User: The target is a DNA/RNA non-specific endonuclease from Bacilli.

Target sequence: MAKHSDDVAKGLEETAENAKKTVREVEYGEQFTKGVNGRKELLPNVQYVTENGYRYTTDEFGRISRVEVDDLVLKKGKRNAHSQRVAGREYRITEAELKAGLDDGGHLIGTQFNGSGDLDNLVAMNREINRSGGTWYSMEEEWASALKEVPPRKVTVDIQPVYSGESLRPDSFEVIYQIGDERPRVKSILNQIGG

Starting minibinder: MLTLEERLELLEIADFVRMKRVAERMGISVDDAGQIVAEAEDAHGPELTDIFSDENFDAHIENGGTAEEWADQFVEKLEALQ

Backbone model:
């Protein structure tokens, strides 16, 4: 019990140190560069907030480092096959990764929750965790089920993709979510088969 | 024998050509073409997604095919399923 308080205190200290780095807010729609050869890229060190109030933070390498949702909505958005192929393929660098078809362009906030179909909400995500029967998929179904209840239960989500070095592919995802008045749940999902 | 990077570049070219040709034939933007293709793949997984997998692309290239031919085959299949 006391260990949890110490872990939270350590997390707050790290957040305070990182707050000394400037993270600026940009208007939604302004989170991209023109990109190289016509391909757009996310701006580093920014925050952008979608029309649904979903807050995204990028780090110094232009990688999505956090998504904060105070009130998840159940609303089908549109996905984009081109953006998903770019997100899921761009960081495959080995024959095994390419041949196995390991990654989707995975939505951090799913399309069923009106998550963007563009690169501002997509990461390379292991296909098995992302698809039916996978840990990421099952977690999203838990959220969807809560929102389909009568009356719907509120869902709060905090996703932090975790990276090594300068890699643009997350190694894992740290997720904290709360359904209604239940105790918040913490999941660490490895970005690999068996998550 | 192509390197991994060369194969990835060819896959990216094939995807771009495919989206551009869908966009041209339907009179829409490339972004909108991406949505149309996503909907078609959801509806026709065995006829589109499974056939036009990355593994099958590698075989196509190894057999002397081009990224443009791959894209054209996809678009023809997509149109046949409409």

Reply: All the structures here are computed rather than measured, as is every verdict on whether binding rises, falls or holds.

User: In the first round, suppose someone swaps the binder's Leu11 to Tyr. The leucine rests against target Arg89. Would that be an upgrade?

Reply: Yes, a predicted upgrade, making this the incumbent, the best design so far. Tyr11 keeps Arg89 and also reaches target Leu98, so the ring probably adds useful contact in this pose.

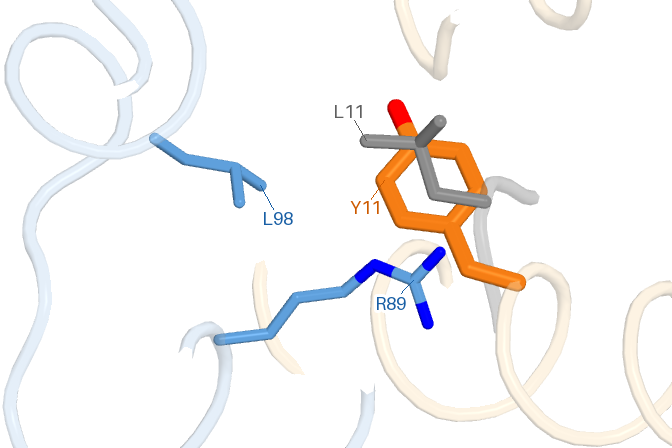
Leu11 to Tyr beside Arg89 and Leu98, with the old side chain gray, the new one orange and target residues blue. In every panel, a dashed line is a polar contact in that particular model; the description keeps to bonds found in a majority of the models.

User: Binder Gly34 forms a backbone hydrogen bond with target Ala81. Would Gly34 to Gln strengthen the grip?

Reply: Yes, modelled binding strengthens, and the replacement stays. Gln34 preserves that bond, lies against target His82 and hydrogen-bonds to its backbone. The likely benefit is a polar side chain reaching a partner that glycine cannot.

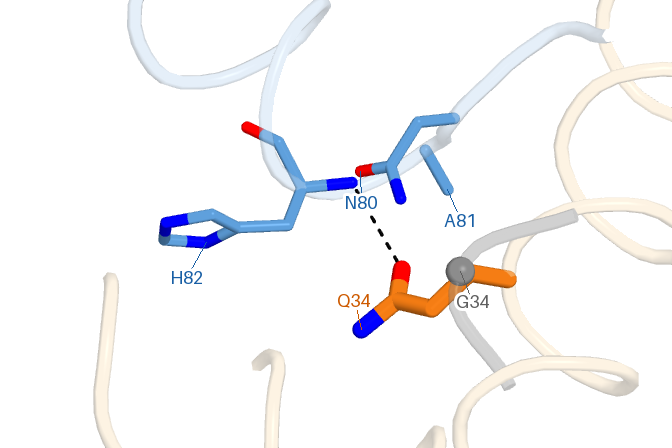
Gly34 to Gln beside target Asn80, Ala81 and His82.

User: Compare the incumbent with a variant carrying Tyr11 to Ala, Gly45 to Pro and Pro46 to Glu. Tyr11 touches target Arg89 and Leu98, while the other two graze Arg131. Which binds more tightly?

Reply: The variant is predicted to, and it takes over. Ala11 keeps only Arg89, Pro45 settles against Arg131, and Glu46 remains peripheral. Binder Asp15 also gains a hydrogen bond to target His82. The tyrosine is dispensable in this combination, but no single replacement can be credited.

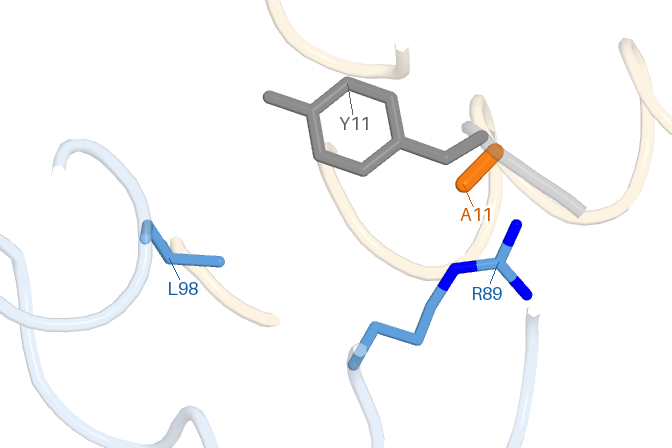
Tyr11 to Ala beside target Arg89 and Leu98.

User: Tell me whether Arg7 to Tyr with Ala38 to Asp gains or loses affinity. Arg7 has a salt bridge with target Glu95 and touches Leu98; Ala38 nestles against target Arg79, Asn80 and Ala81.

Reply: It loses a great deal of predicted affinity, and no reliable binding arrangement emerges. Tyrosine cannot form the salt bridge, and aspartate may crowd alanine's snug site, but either explanation is conjecture.

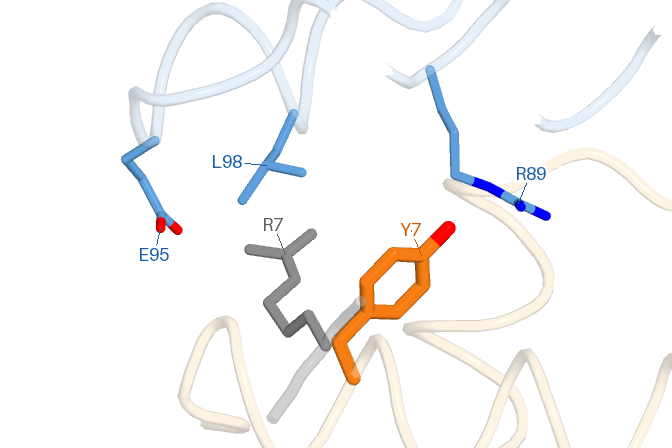
Arg7 to Tyr, overlaid on the earlier pose, with target Arg89, Glu95 and Leu98.

User: How do Phe16 to Lys and Gln73 to Arg affect recognition? Neither original residue has a lasting target contact.

Reply: Predicted recognition improves, and both are carried forward. The new residues also stay off the target, so contacts do not explain the gain.

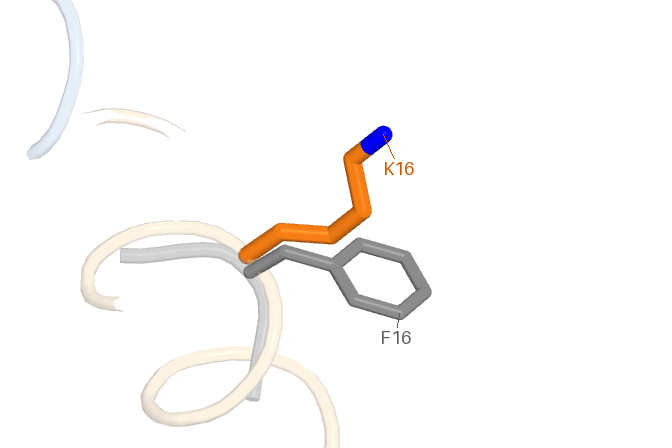
Phe16 to Lys, with no target residue near enough to draw.

User: Suppose we try Arg7 to His, Gln35 to Asp and Ala38 to Glu. Arg7 pairs with target Glu95, Gln35 leans on Lys78, and Ala38 on Arg79 through Ala81. An upgrade?

Reply: No, a predicted downgrade, with a different pose. His7 loses steady contact. Asp35 forms a salt bridge with target Lys78, while Glu38 forms one with Lys76 and bonds to Arg79's backbone. These new pairs apparently do not make up for the original fit.

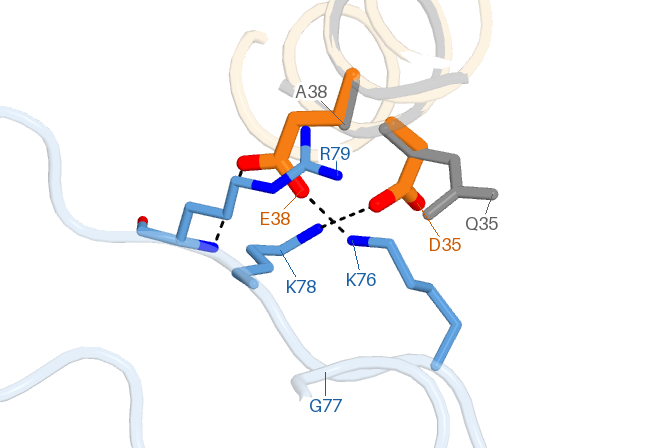
Ala38 to Glu and Gln35 to Asp beside target Lys76 through Arg79, with the old binder overlaid on the new pose.

User: Binder Glu9 only brushes target Arg39. Would Glu9 to Leu tighten the hold?

Reply: No, the computed hold weakens. Leu9 is just as marginal, so direct contacts say little. Losing a negative charge near arginine may matter.

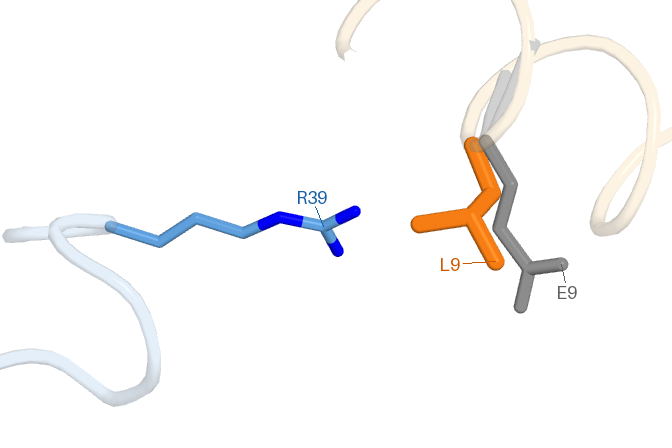
Glu9 to Leu near target Arg39.

User: Leu4 touches target Ile93, and Glu39 forms salt bridges with target Lys76 and Arg79. Which binds better, the incumbent or a variant with Leu4 to Val and Glu39 to Tyr?

Reply: The incumbent, by a wide predicted margin. The variant has no dependable pose. Removing an acid from that basic loop is a plausible cause, though the shorter valine could contribute.

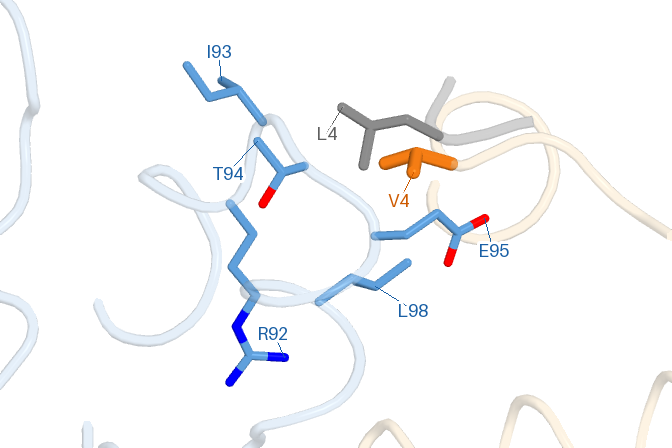
Leu4 to Val, overlaid on the earlier pose, with target Arg92 through Glu95 and Leu98.

User: Binder Met26 has no consistent target contact. Does Met26 to Leu gain or lose affinity?

Reply: Neither; predicted affinity is about the same, so the incumbent stays. Leu26 is also off the interface, where exchanging similar hydrophobic residues probably changes little.

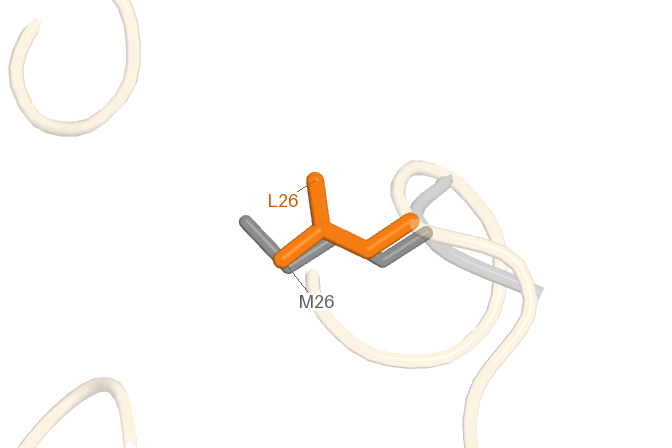
Met26 to Leu, with no target residue close enough to show.

User: Help me understand the effect of Ala11 to Gly, Arg18 to Glu and Gln34 to Ile. Ala11 touches target Arg89, Arg18 lies against the like-charged Arg85, and Gln34 bonds to the backbone of Ala81 and His82.

Reply: Modelled recognition suffers badly. Glu18 gains a salt bridge with target Arg85, but Gly11 scarcely reaches Arg89. Ile34 keeps the backbone-to-backbone bond while lacking glutamine's side-chain hydrogen bonds. Those losses, and perhaps glycine loosening the helix, seem to outweigh the better charge match.

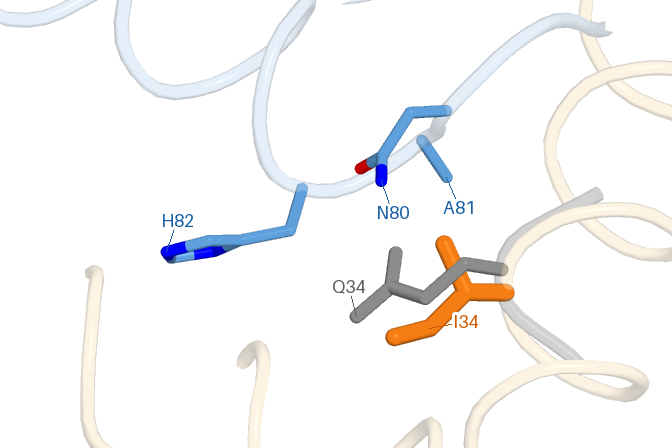
Gln34 to Ile beside target Asn80, Ala81 and His82.

User: Would Arg18 to Phe, Gln35 to Asp and Glu55 to Thr be an upgrade? The originals touch target Arg85, Lys78 and Lys99, respectively.

Reply: No, a steep predicted downgrade. The pose shifts, and Phe18 and Thr55 lose steady contact. Asp35 stays on target Lys78 and bonds to Arg79's backbone, but binder Ala11 and Asp15 lose target Arg89. That rearrangement may be the cost, though no one replacement can be blamed.

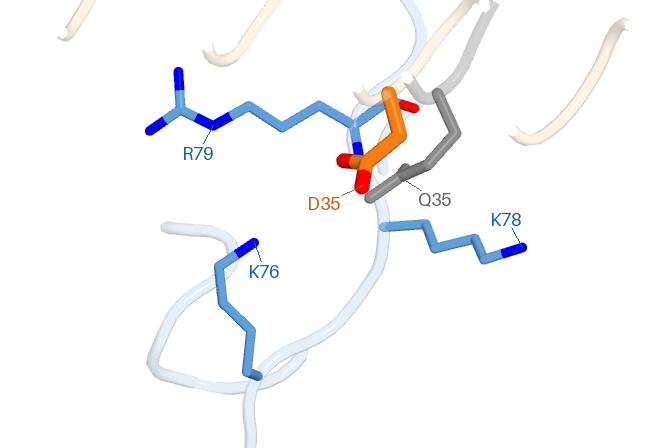
Gln35 to Asp beside target Lys76, Lys78 and Arg79.

User: Asp15 hydrogen-bonds to target His82 and pairs with Arg89; Asp54 pairs with target Arg89 and Arg92. Would Asp15 to Tyr with Asp54 to Glu strengthen binding?

Reply: No, predicted binding weakens sharply. Tyr15 merely rests on His82, while Glu54 keeps Arg89 and touches Arg85 but loses Arg92. Binder Gln34 also loses its backbone bond to target Ala81. The short aspartates probably fit this polar network better.

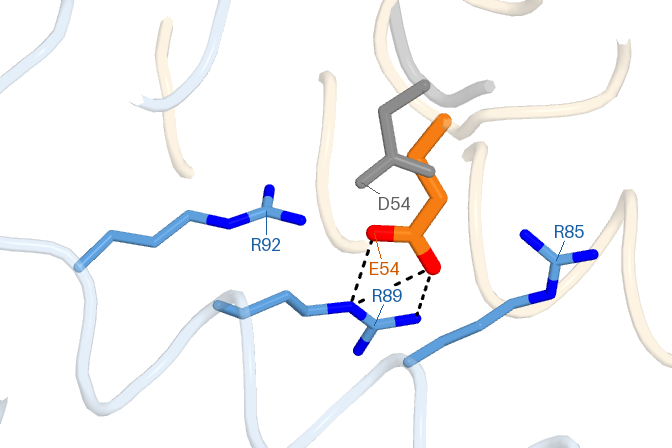
Asp54 to Glu among target Arg85, Arg89 and Arg92.

User: Compare the incumbent with Gln35 to Trp, Asp58 to Leu and Asp72 to Glu together. Only Gln35 has a steady contact, with target Lys78. Which binds more tightly?

Reply: The variant, in the predictions, so it becomes the incumbent. Trp35 lies against Lys78, binder Leu8 gains contact with target Arg39, and Leu58 and Glu72 remain off the target. A broad aromatic ring may suit lysine's long chain, but its contribution is not isolated.

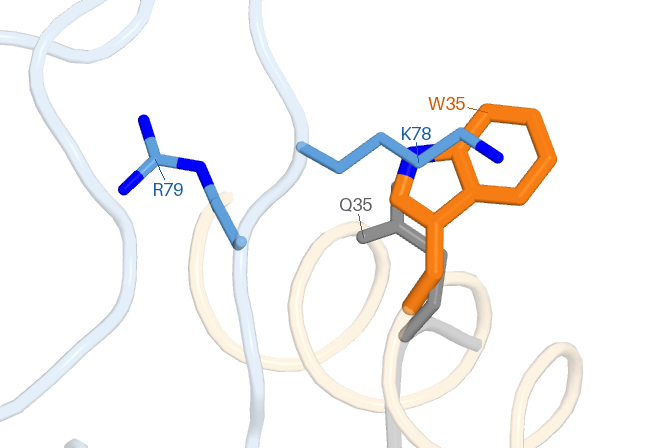
Gln35 to Trp beside target Lys78 and Arg79.

User: Does Asp15 to Glu with Glu41 to Tyr gain or lose affinity? Asp15 engages target His82 and Arg89, and Glu41 has a salt bridge with target Arg85.

Reply: Predicted affinity falls heavily, and no trustworthy pose remains. Tyrosine removes the charge facing Arg85, and glutamate may be too long at position 15. Either could be responsible.

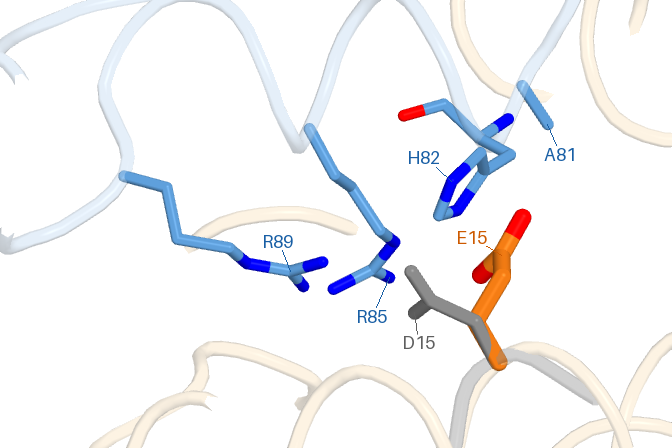
Asp15 to Glu, overlaid on the earlier pose, with target Ala81, His82, Arg85 and Arg89.

User: What do Leu8 to Gln and Glu12 to Met do to recognition? Leu8 sits against target Arg39, Arg89 and Tyr91, and Glu12 pairs with Arg39.

Reply: Computed recognition suffers greatly. Gln8 only skims the arginines, and Met12 touches target His82 and Val86 instead of Arg39. Giving up both hydrophobic packing and a salt bridge probably unseats this part of the first helix.

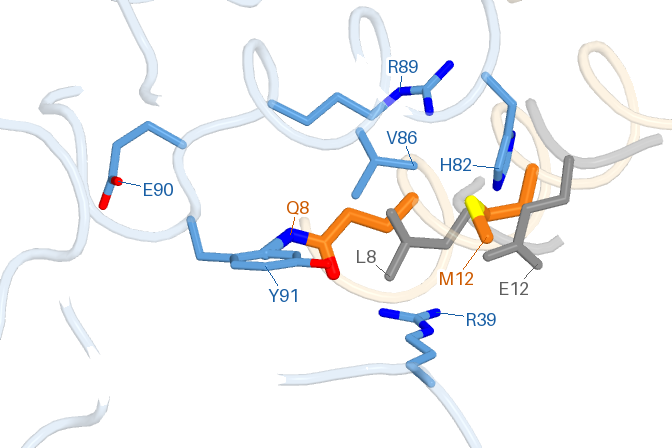
Leu8 to Gln and Glu12 to Met with target Arg39, His82, Val86 and Arg89 through Tyr91.

User: Binder Asp42 forms a salt bridge with target Arg79. Suppose someone swaps Asp42 to Met. An upgrade?

Reply: No, a large predicted downgrade. Met42 has no stable contact, the pose shifts, and binder Asp50 loses its bridge to target Arg131. As this is a lone replacement, it suggests that Asp42 helps hold the whole binder in position.

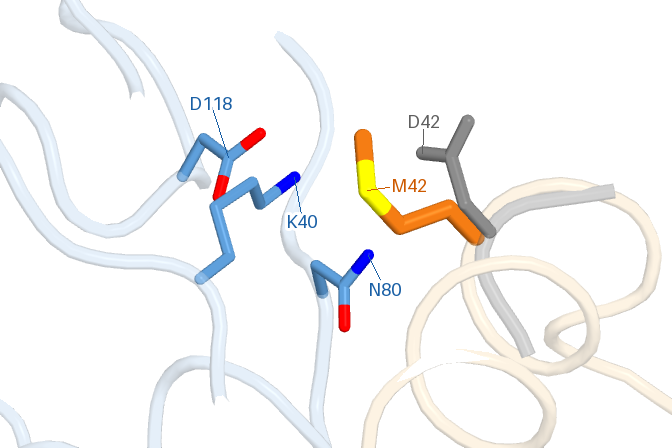
Asp42 to Met with target Lys40, Asn80 and Asp118, the old binder overlaid on the new pose.

User: Binder Pro45 rests on target Arg131. Would Pro45 to Gln strengthen the grip?

Reply: No, the modelled grip is much weaker. Gln45 still touches Arg131, so contacts do not account for it. Proline's rigid ring may help shape the binder's third helix.

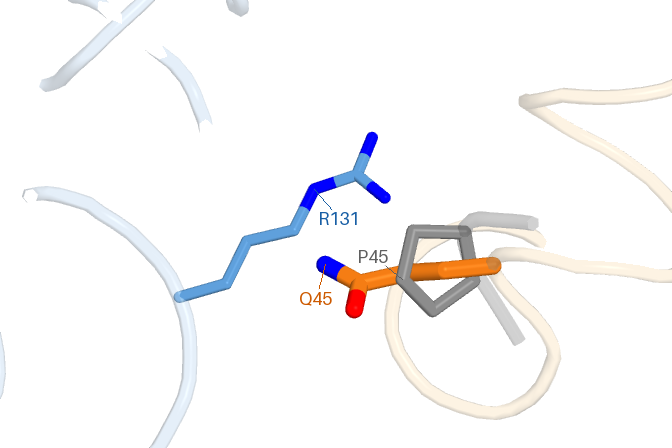
Pro45 to Gln beside target Arg131.

User: Which design is best overall?

Reply: The incumbent from round thirteen, which is predicted to bind far better than the start. It carries Leu11 to Ala, Phe16 to Lys, Gly34 to Gln, Gln35 to Trp, Gly45 to Pro, Pro46 to Glu, Asp58 to Leu, Asp72 to Glu and Gln73 to Arg.

Final sequence: MLTLEERLELAEIADKVRMKRVAERMGISVDDAQWIVAEAEDAHPEELTDIFSDENFLAHIENGGTAEEWAERFVEKLEALQ

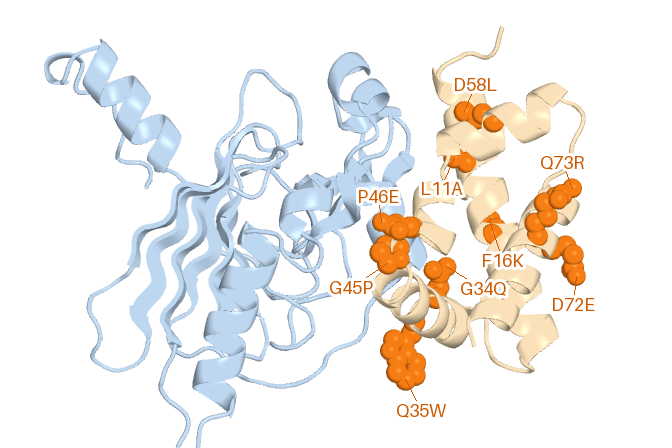
The final complex, with the target pale blue, the binder pale orange and side chains that differ from the start as orange spheres.

User: What does this target want from a binder?

Reply: The predictions favor well-placed acids against its largely basic surface. Binder Glu5 and Glu12 meet target Arg39, Asp15 meets His82 and Arg89, and Glu39 meets Lys76 and Arg79. Binder Glu41 faces target Arg85, Asp42 faces Arg79, Asp50 faces Arg127 and Arg131, and Asp54 faces Arg85 and Arg89. Binder Arg7 supplies the opposite charge for target Glu90.

They also favor close fit: hydrophobic Leu8 against target Arg39, Arg89 and Tyr91, polar Gln34 along the backbone of Ala81 and His82, Trp35 on Lys78, small Ala38 against Arg79 through Ala81, and rigid Pro45 by Arg131. Single replacements directly support Gln34, Asp42, Pro45 and the peripheral Glu9; the rest is inferred from contacts and combined changes.

The predictions argue against neutralizing the interface acids, lengthening Asp15 or Asp54, or putting a larger, charged residue at position 38. Extra salt bridges are not enough either, since variants that gain them while disturbing the existing fit are predicted to bind less well.